The target was the HTH-type transcriptional regulator AdhR from Bacillota.

Target sequence: MYTVKEAARILEMSEHTIRYYTDCGLIPSLTRDKNKQRLFNQESMNWLKGIKILKECGMTIKEIKCYVSLSLQGDSTIEERYQYF

Starting minibinder sequence: MKEAKELLEKLKDEVSEDEAKEVLKAAIFYYINSDSGTGEKYKELIEKRVSKYSPEGQEAFNEIMEAIQ

Predicted starting complex, target first:
Amino acid sequence: MYTVKEAARILEMSEHTIRYYTDCGLIPSLTRDKNKQRLFNQESMNWLKGIKILKECGMTIKEIKCYVSLSLQGDSTIEERYQYF
Amino acid sequence: MKEAKELLEKLKDEVSEDEAKEVLKAAIFYYINSDSGTGEKYKELIEKRVSKYSPEGQEAFNEIMEAIQ
Repeated sequence: MYTVKEAARILEMSEHTIRYYTDCGLIPSLTRDKNKQRLFNQESMNWLKGIKILKECGMTIKEIKCYVSLSLQGDSTIEERYQYF
Repeated sequence: MKEAKELLEKLKDEVSEDEAKEVLKAAIFYYINSDSGTGEKYKELIEKRVSKYSPEGQEAFNEIMEAIQ
């Protein structure tokens, strides 16, 4: 498990950006400890990395959030996620 | 990954801007889900589209896939 500070260092992202993405609901596998601190596993680290790339390529937060929402509905939405672009 | 934006611009020269964005998004989703059935489905969708590109378009896309990994 990684803290926000560790994730920021590994992914070369600011802690503020990581917190912003999690607050927007962009990280489907996010967990928190008993003190409400964000904890990232490898899956949520991969999501952060993917979101960083998507933002760098011009995708809006709204577009990314819609994709994440569809992915949470399961494998049956794969075609919709692709077409949502 | 540091070159993904620059390589996206090269792909836009070979296909439309909308197509380049679509295939890049699919490539990143494949990367995120690479060891699951979800990832395989994205790979199939990508290959179906990219196989219709010019040789130059296919090369540009391959460079993107290498940069993401």

All structures and effects on binding were computed, and none was tested experimentally.

The first design, Leu8→Tyr/Ile32→Phe/Leu45→Phe, altered binder Ile32, which lay against target Trp47 and Gly50, Leu45, which met target Tyr82, and Leu8, which had no stable partner. On balance, predicted binding was unaffected, and the start remained the parent sequence. The variant could not be placed reliably, leaving its contacts unknown.

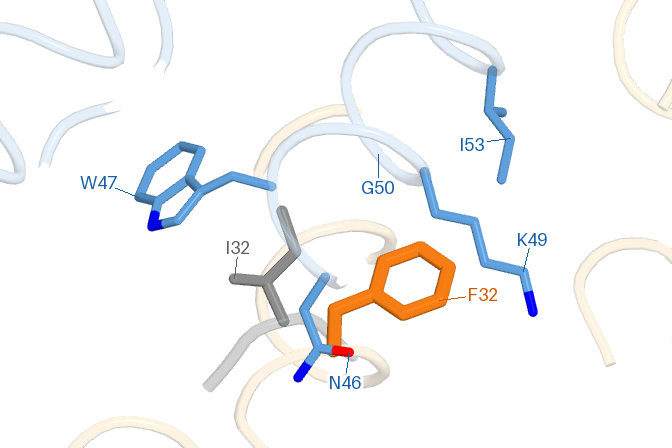
Ile32→Phe near target Trp47 and Gly50, with the old side chain gray, the new orange and target residues blue. These views use one predicted model apiece and draw its polar contacts as dashes; a bond that most other predictions lack is treated as absent in the text.

Ile28→Leu/Phe29→Ile/Tyr31→Asp changed the binder's second helix, where Ile28 touched target Gly50, Ile53 and Leu54, Phe29 touched target Leu54, Tyr67 and Phe85, and Tyr31 hydrogen-bonded to target Lys49. Against the target, the variant was predicted to perform worse than the parent sequence. Losing two aromatic rings may have cost packing, but the modeled arrangement was too uncertain to tell.

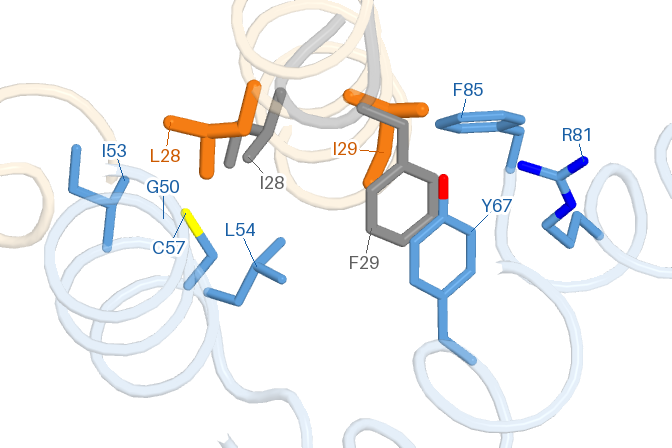
Phe29→Ile/Ile28→Leu near target Leu54, Tyr67 and Phe85.

Ala4→Trp/Ala26→Leu enlarged two binder alanines, the first grazing target Ile53 and the second target Tyr82 and Phe85. Predicted affinity improved, and this design became the parent sequence. Trp4, in the first helix, rested on target Ile53 and Leu26 on target Tyr82, suggesting that larger hydrophobic groups covered surface alanine could scarcely reach.

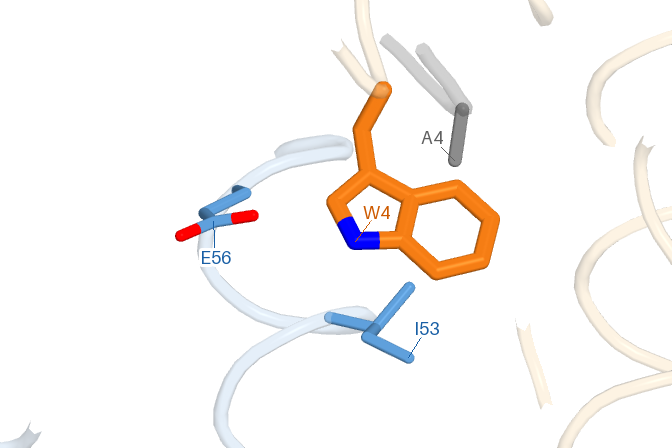
Ala4→Trp near target Ile53 and Glu56.

Leu24→Ile/Ile32→Leu/Lys41→Ser replaced residues contacting, respectively, target Cys57, the Trp47 and Gly50 pair, and Ile78. So mutated, the binder was expected to grip about as tightly as the parent sequence, which was retained. Leu32 exchanged target Gly50 for Asn46 while the other two kept their partners, perhaps explaining the similarity.

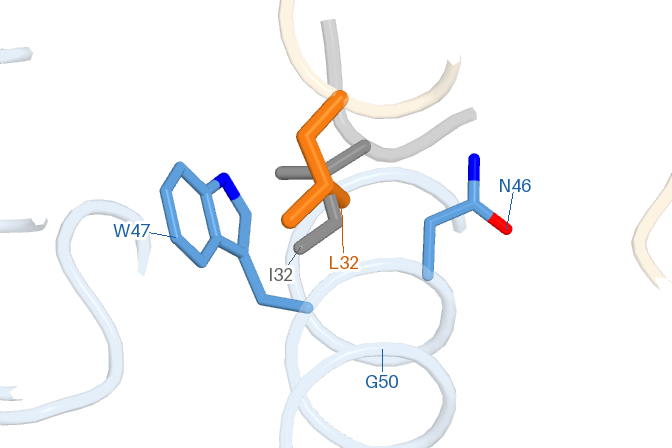
Ile32→Leu near target Asn46, Trp47 and Gly50.

In Ile28→Val/Phe29→Asp/Tyr31→Phe, the outgoing Ile28 and Phe29 covered the target patch around Leu54, while Tyr31 touched target Lys49 and hydrogen-bonded to target Asn46. The net result was improved predicted binding, and all three mutations were carried forward. Asp29 formed a salt bridge with target Arg81 and hydrogen bonds to target Tyr67, Ser71 and Tyr82. Val28 still met target Gly50 and Leu54, and Phe31 target Asn46 and Lys49. A carboxylate plausibly suited this cluster of hydroxyls and positive charge, although its contribution was not isolated.

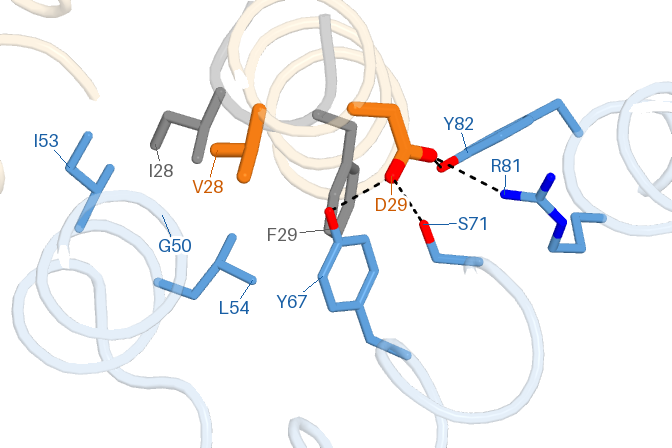
Phe29→Asp/Ile28→Val near target Leu54, Tyr67, Ser71 and Arg81.

Glu22→Arg/Lys25→Val/Asp35→Ser followed. Binder Glu22 had only brushed target Arg81 and Tyr82, Lys25 had lain along target Met59, Tyr67 and Tyr82, and loop residue Asp35 had no regular partner. This variant was predicted to perform far better than the parent sequence and replaced it. Arg22 formed a salt bridge with target Glu79 and a hydrogen bond to target Tyr82, Val25 nestled among target Tyr67, Arg81, Tyr82 and Phe85, and Ser35 grazed target Asn46. Binder Lys21 and Leu24 also engaged target Phe85. Better charge pairing and compact hydrophobic packing may both have contributed.

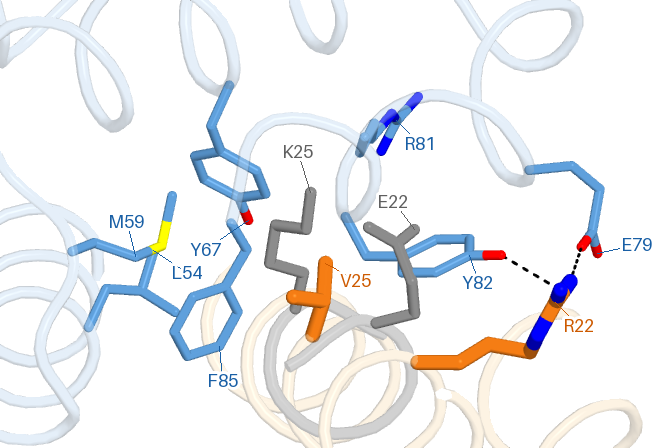
Lys25→Val/Glu22→Arg near target Tyr67, Glu79, Tyr82 and Phe85.

Leu8→Phe/Asp29→Leu/Lys52→Gln involved binder Leu8, now beside target Cys57, Asp29, paired with target Tyr67 and Arg81, and Lys52, outside the interface. Computed affinity held steady, and the parent sequence stood. Phe8 kept its partner, but the binder shifted, bringing Leu29 to target Trp47. A new hydrogen bond from binder Asp18 to target Tyr67 may have helped offset the lost polar contacts.

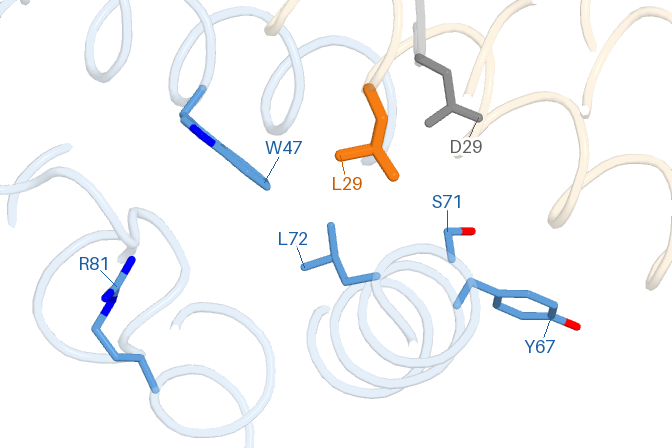
Asp29→Leu near target Trp47, Tyr67 and Arg81.

Leu24→Val/Leu45→Ser shortened one binder leucine touching target Cys57 and Phe85 and another touching target Ile78. With these mutations, the modeled grip was far looser than that of the parent sequence. Val24 reached only target Phe85 and Ser45 made no lasting contact, suggesting that hydrophobic bulk mattered at one or both sites.

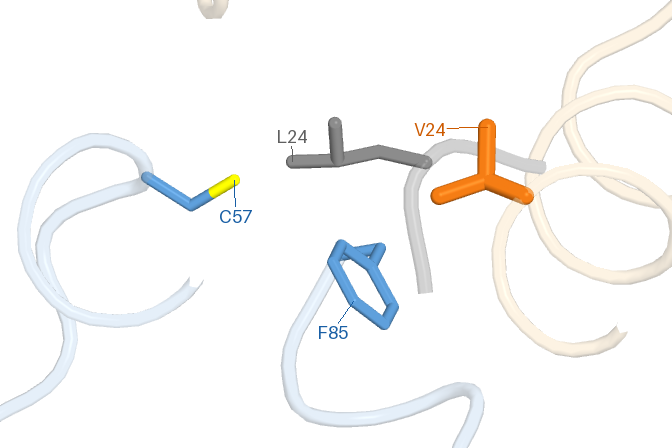
Leu24→Val near target Cys57 and Phe85.

Phe31→Trp/Lys41→Leu replaced a ring lying against target Asn46 and Lys49 and a lysine that touched target Ile78 and formed a salt bridge with target Asp75. The outcome was far poorer predicted binding. Both new residues kept those neighbors, but leucine could not pair with a charge. That loss or the bulkier indole may have been responsible.

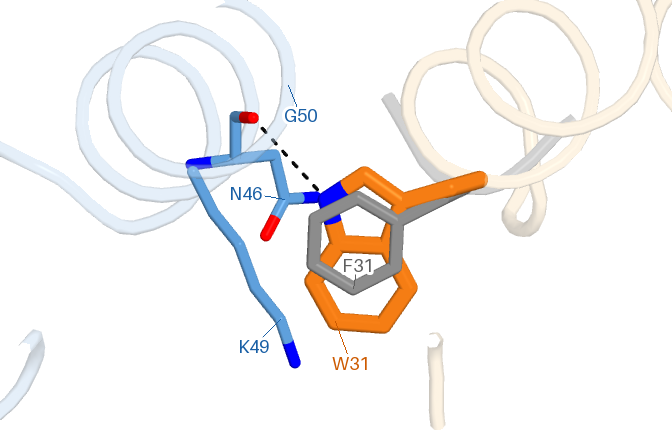
Phe31→Trp near target Asn46 and Lys49.

Leu8→Phe/Ser36→Met changed the leucine beside target Cys57 and a loop serine with no stable contact. Against AdhR, the variant was predicted to fare worse than the parent sequence. Phe8 stayed on target Cys57 and Met36 reached target Glu43, but binder Arg22 lost its bonds to target Glu79 and Tyr82, possibly an unfavorable exchange.

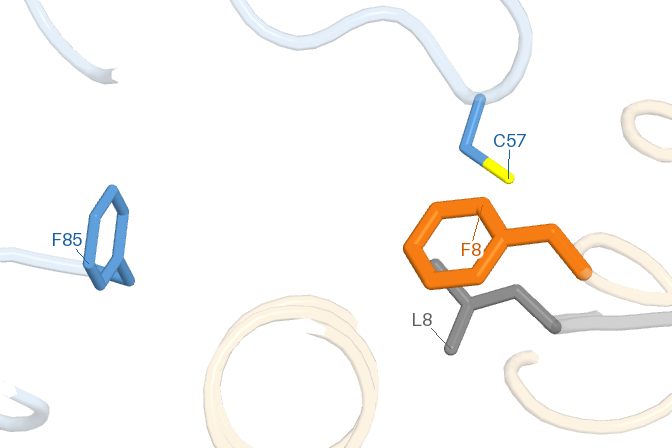
Leu8→Phe near target Cys57 and Phe85.

Asp29→Leu/Ser36→Met combined the same loop mutation with removal of the carboxylate that engaged target Tyr67 and Arg81. For this design, predicted affinity declined. The binder moved, placing Leu29 against target Trp47 and Leu72, and Met36 against target Glu43. Because Leu29 had been tolerated in another combination, methionine was the likelier liability.

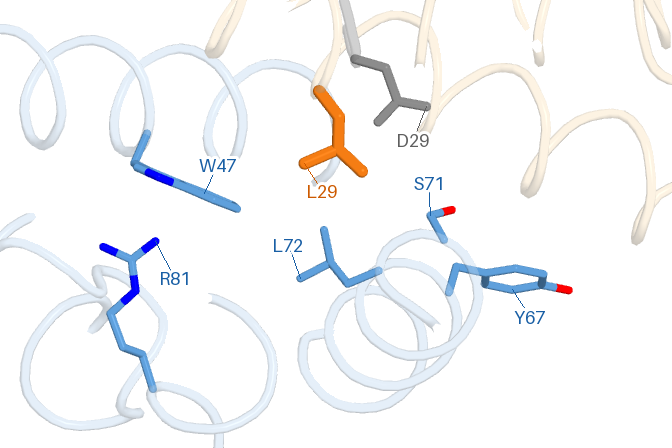
Asp29→Leu near target Trp47, Leu72 and Arg81.

Val28→Ile/Ser36→Met/Lys52→Gln altered the valine facing target Gly50 and Leu54 and two residues without regular partners. Once mutated, the binder was expected to hold far more loosely than the parent sequence. Ile28 traded target Gly50 for Ile53, Met36 again met target Glu43, and Gln52 remained unengaged. Crowding at binder position 28 was one possible cause.

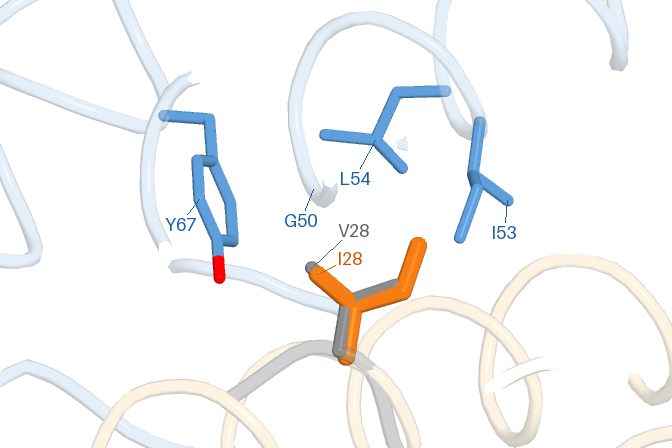
Val28→Ile near target Gly50, Ile53 and Leu54.

Leu7→Lys/Ser36→Met/Lys52→Gln changed three binder residues that lacked persistent target contacts. Overall, predicted binding was far poorer. Of the three, only Met36 reached the target, at Glu43, while binder Lys21 and Arg22 lost their polar bonds. Lys7 may have disturbed the binder's own packing, though the two mutations shared with the preceding design could have contributed to both declines.

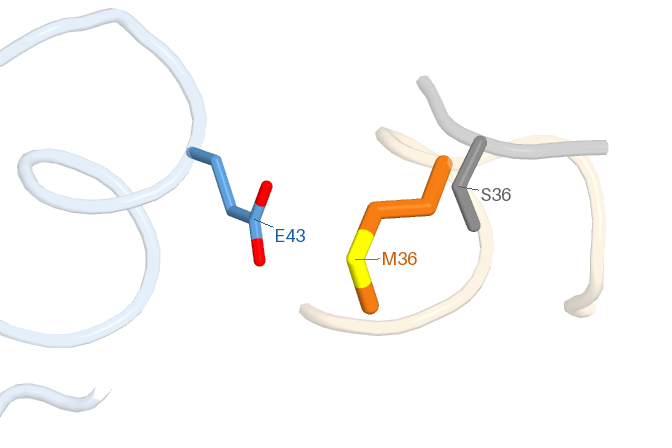
Ser36→Met near target Glu43.

Asp29→Ile/Ile32→Tyr replaced the aspartate bound to target Tyr67 and Arg81 and the isoleucine contacting target Trp47, Gly50 and Tyr67. In the prediction, the variant performed far worse than the parent sequence. The binder was repositioned, with Ile29 scarcely reaching the target and Tyr32 lying among target Asn46, Lys49, Gly50 and Ile53. This packing apparently did not compensate for the lost salt bridges to target Arg81 and Glu79.

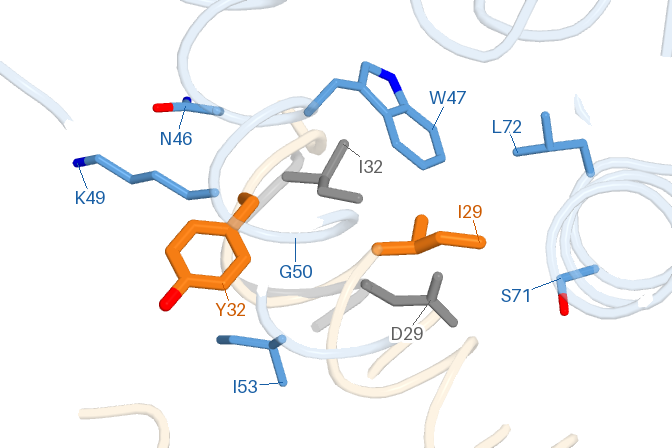
Ile32→Tyr/Asp29→Ile near target Asn46, Trp47 and Ser71.

Lys21→Leu/Arg22→Met removed two positive charges. Binder Lys21 had hydrogen-bonded to the backbone of target Phe85, and Arg22 had bonded to target Glu79 and Tyr82. Computed affinity fell sharply. Leu21 and Met22 still lay against target Phe85 and Tyr82, respectively, implying that packing alone could not replace the polar bonds.

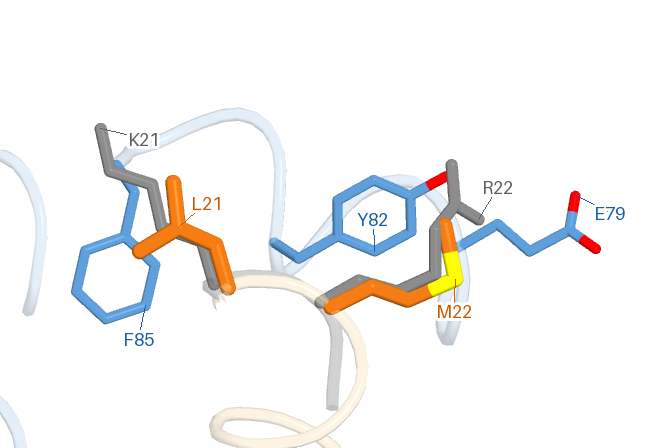
Arg22→Met/Lys21→Leu near target Glu79, Tyr82 and Phe85.

Arg22→Trp/Leu24→Ile exchanged that same arginine and the leucine spanning target Cys57 and Phe85. After these mutations, the binder was predicted to grip far more loosely than the parent sequence. Trp22 covered target Ile78 and Tyr82 without a salt bridge, and Ile24 kept only target Phe85. Aromatic bulk seemed a poor substitute for charge, although either mutation could have mattered.

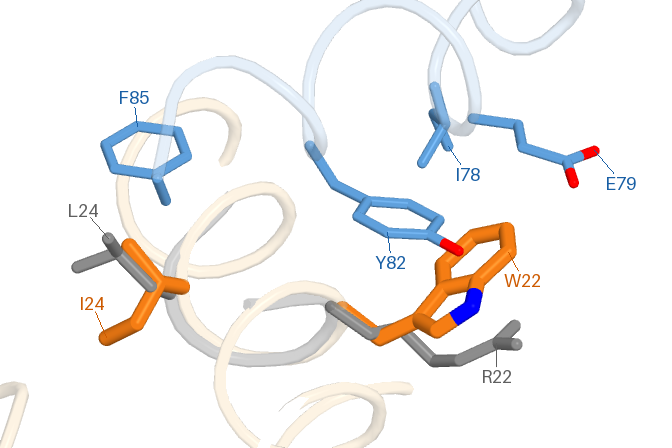
Arg22→Trp/Leu24→Ile near target Glu79, Tyr82 and Phe85, with the old binder superimposed on the new pose.

Val25→Leu/Ile32→Leu/Tyr42→Arg changed two residues flanking target Tyr67 and a third-helix tyrosine that touched target Ile78 and hydrogen-bonded to target Arg81. The result was much weaker predicted binding. Neither leucine reached target Tyr67, and Arg42 paired with target Asp75 but approached target Arg81. Lost packing and repulsion between arginines probably outweighed the new salt bridge.

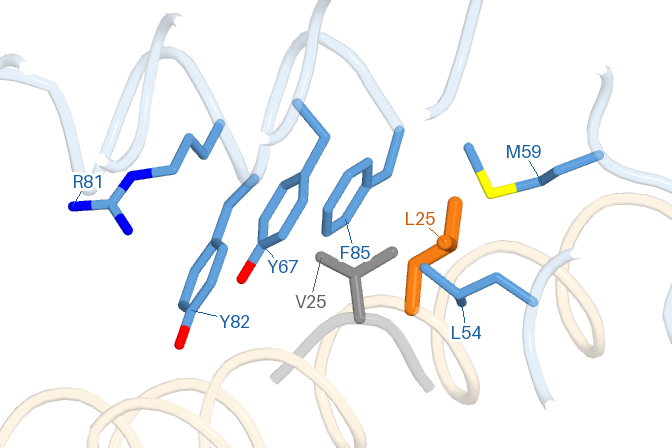
Val25→Leu near target Leu54, Tyr67 and Phe85.

In Leu26→Met/Val28→Leu/Phe31→Tyr, binder Leu26 had skimmed target Ile78, Val28 had faced target Gly50 and Leu54, and Phe31 had met target Asn46 and Lys49. The variant's modeled performance was far below that of the parent sequence. Met26 reached target Tyr82 and Tyr31 kept the ring's partners, but Leu28 and binder Ile32 both lost target Gly50. The larger residue at position 28 may have hindered close approach of the helix.

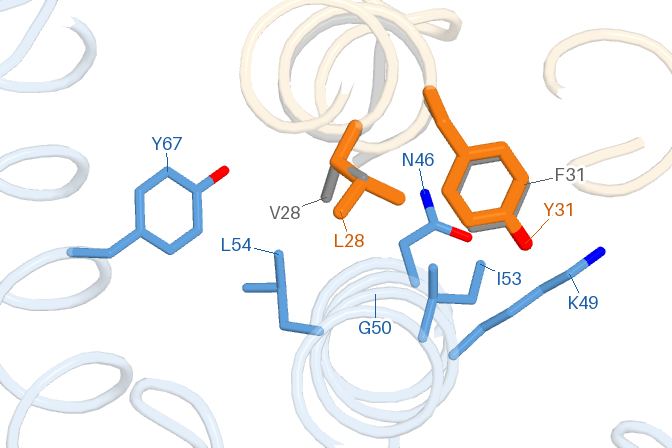
Val28→Leu/Phe31→Tyr near target Lys49, Gly50 and Leu54.

Arg22→Glu/Phe31→Leu/Tyr42→Ala replaced the arginine paired with target Glu79, the ring on target Asn46 and Lys49, and the tyrosine engaging target Ile78 and Arg81. Predicted affinity declined steeply. Glu22 touched only target Tyr82, Leu31 kept only target Lys49, and Ala42 hardly reached target Ile78. Charge reversal and the loss of two rings offered a likely explanation.

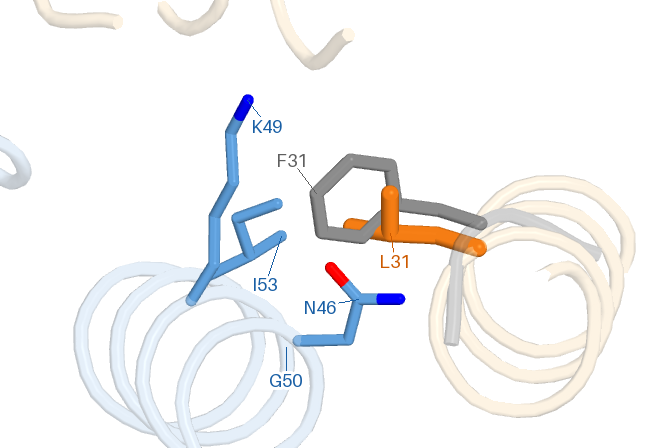
Phe31→Leu near target Asn46 and Lys49.

The best design overall was the sixth, which had accumulated Ala4→Trp/Glu22→Arg/Lys25→Val/Ala26→Leu/Ile28→Val/Phe29→Asp/Tyr31→Phe/Asp35→Ser. It was predicted to bind far better than the start, through a confidently modeled interface.

Final sequence: MKEWKELLEKLKDEVSEDEAKRVLVLAVDYFINSSSGTGEKYKELIEKRVSKYSPEGQEAFNEIMEAIQ

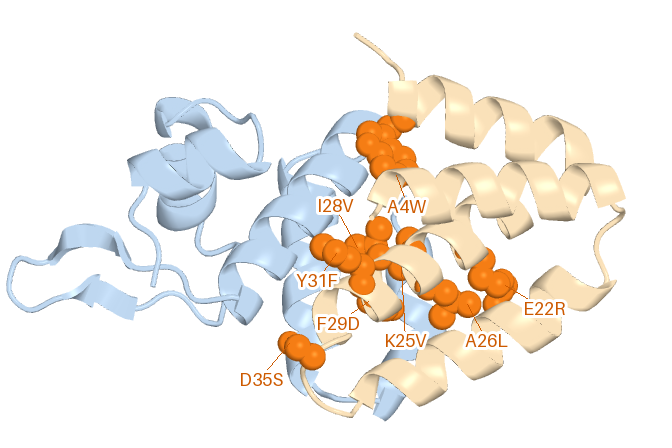
The final complex, with the target pale blue, the binder pale orange and side chains differing from the start as orange spheres.

The predictions favored an interface carried by the binder's second helix, although mutations always came in groups and individual preferences remained inferences. Compact valines suited binder positions 25 and 28, the first among target Tyr67, Tyr82 and Phe85 and the second against target Gly50 and Leu54. Binder Leu24, Phe31 and Ile32 extended this packing, supported by Trp4 on target Ile53 and by Tyr42 and Leu45 on target Ile78. The favored polar pairs joined binder Lys21 to the backbone of target Phe85, Arg22 to target Glu79, Asp29 to target Tyr67 and Arg81, and Lys41 to target Asp75, though one repositioned design tolerated leucine at position 29. The predictions disfavored combinations that stripped positive charge from this final interface, enlarged either valine, shortened binder Leu24 and Leu45, replaced binder Phe31 or Tyr42, or placed methionine at binder loop position 36.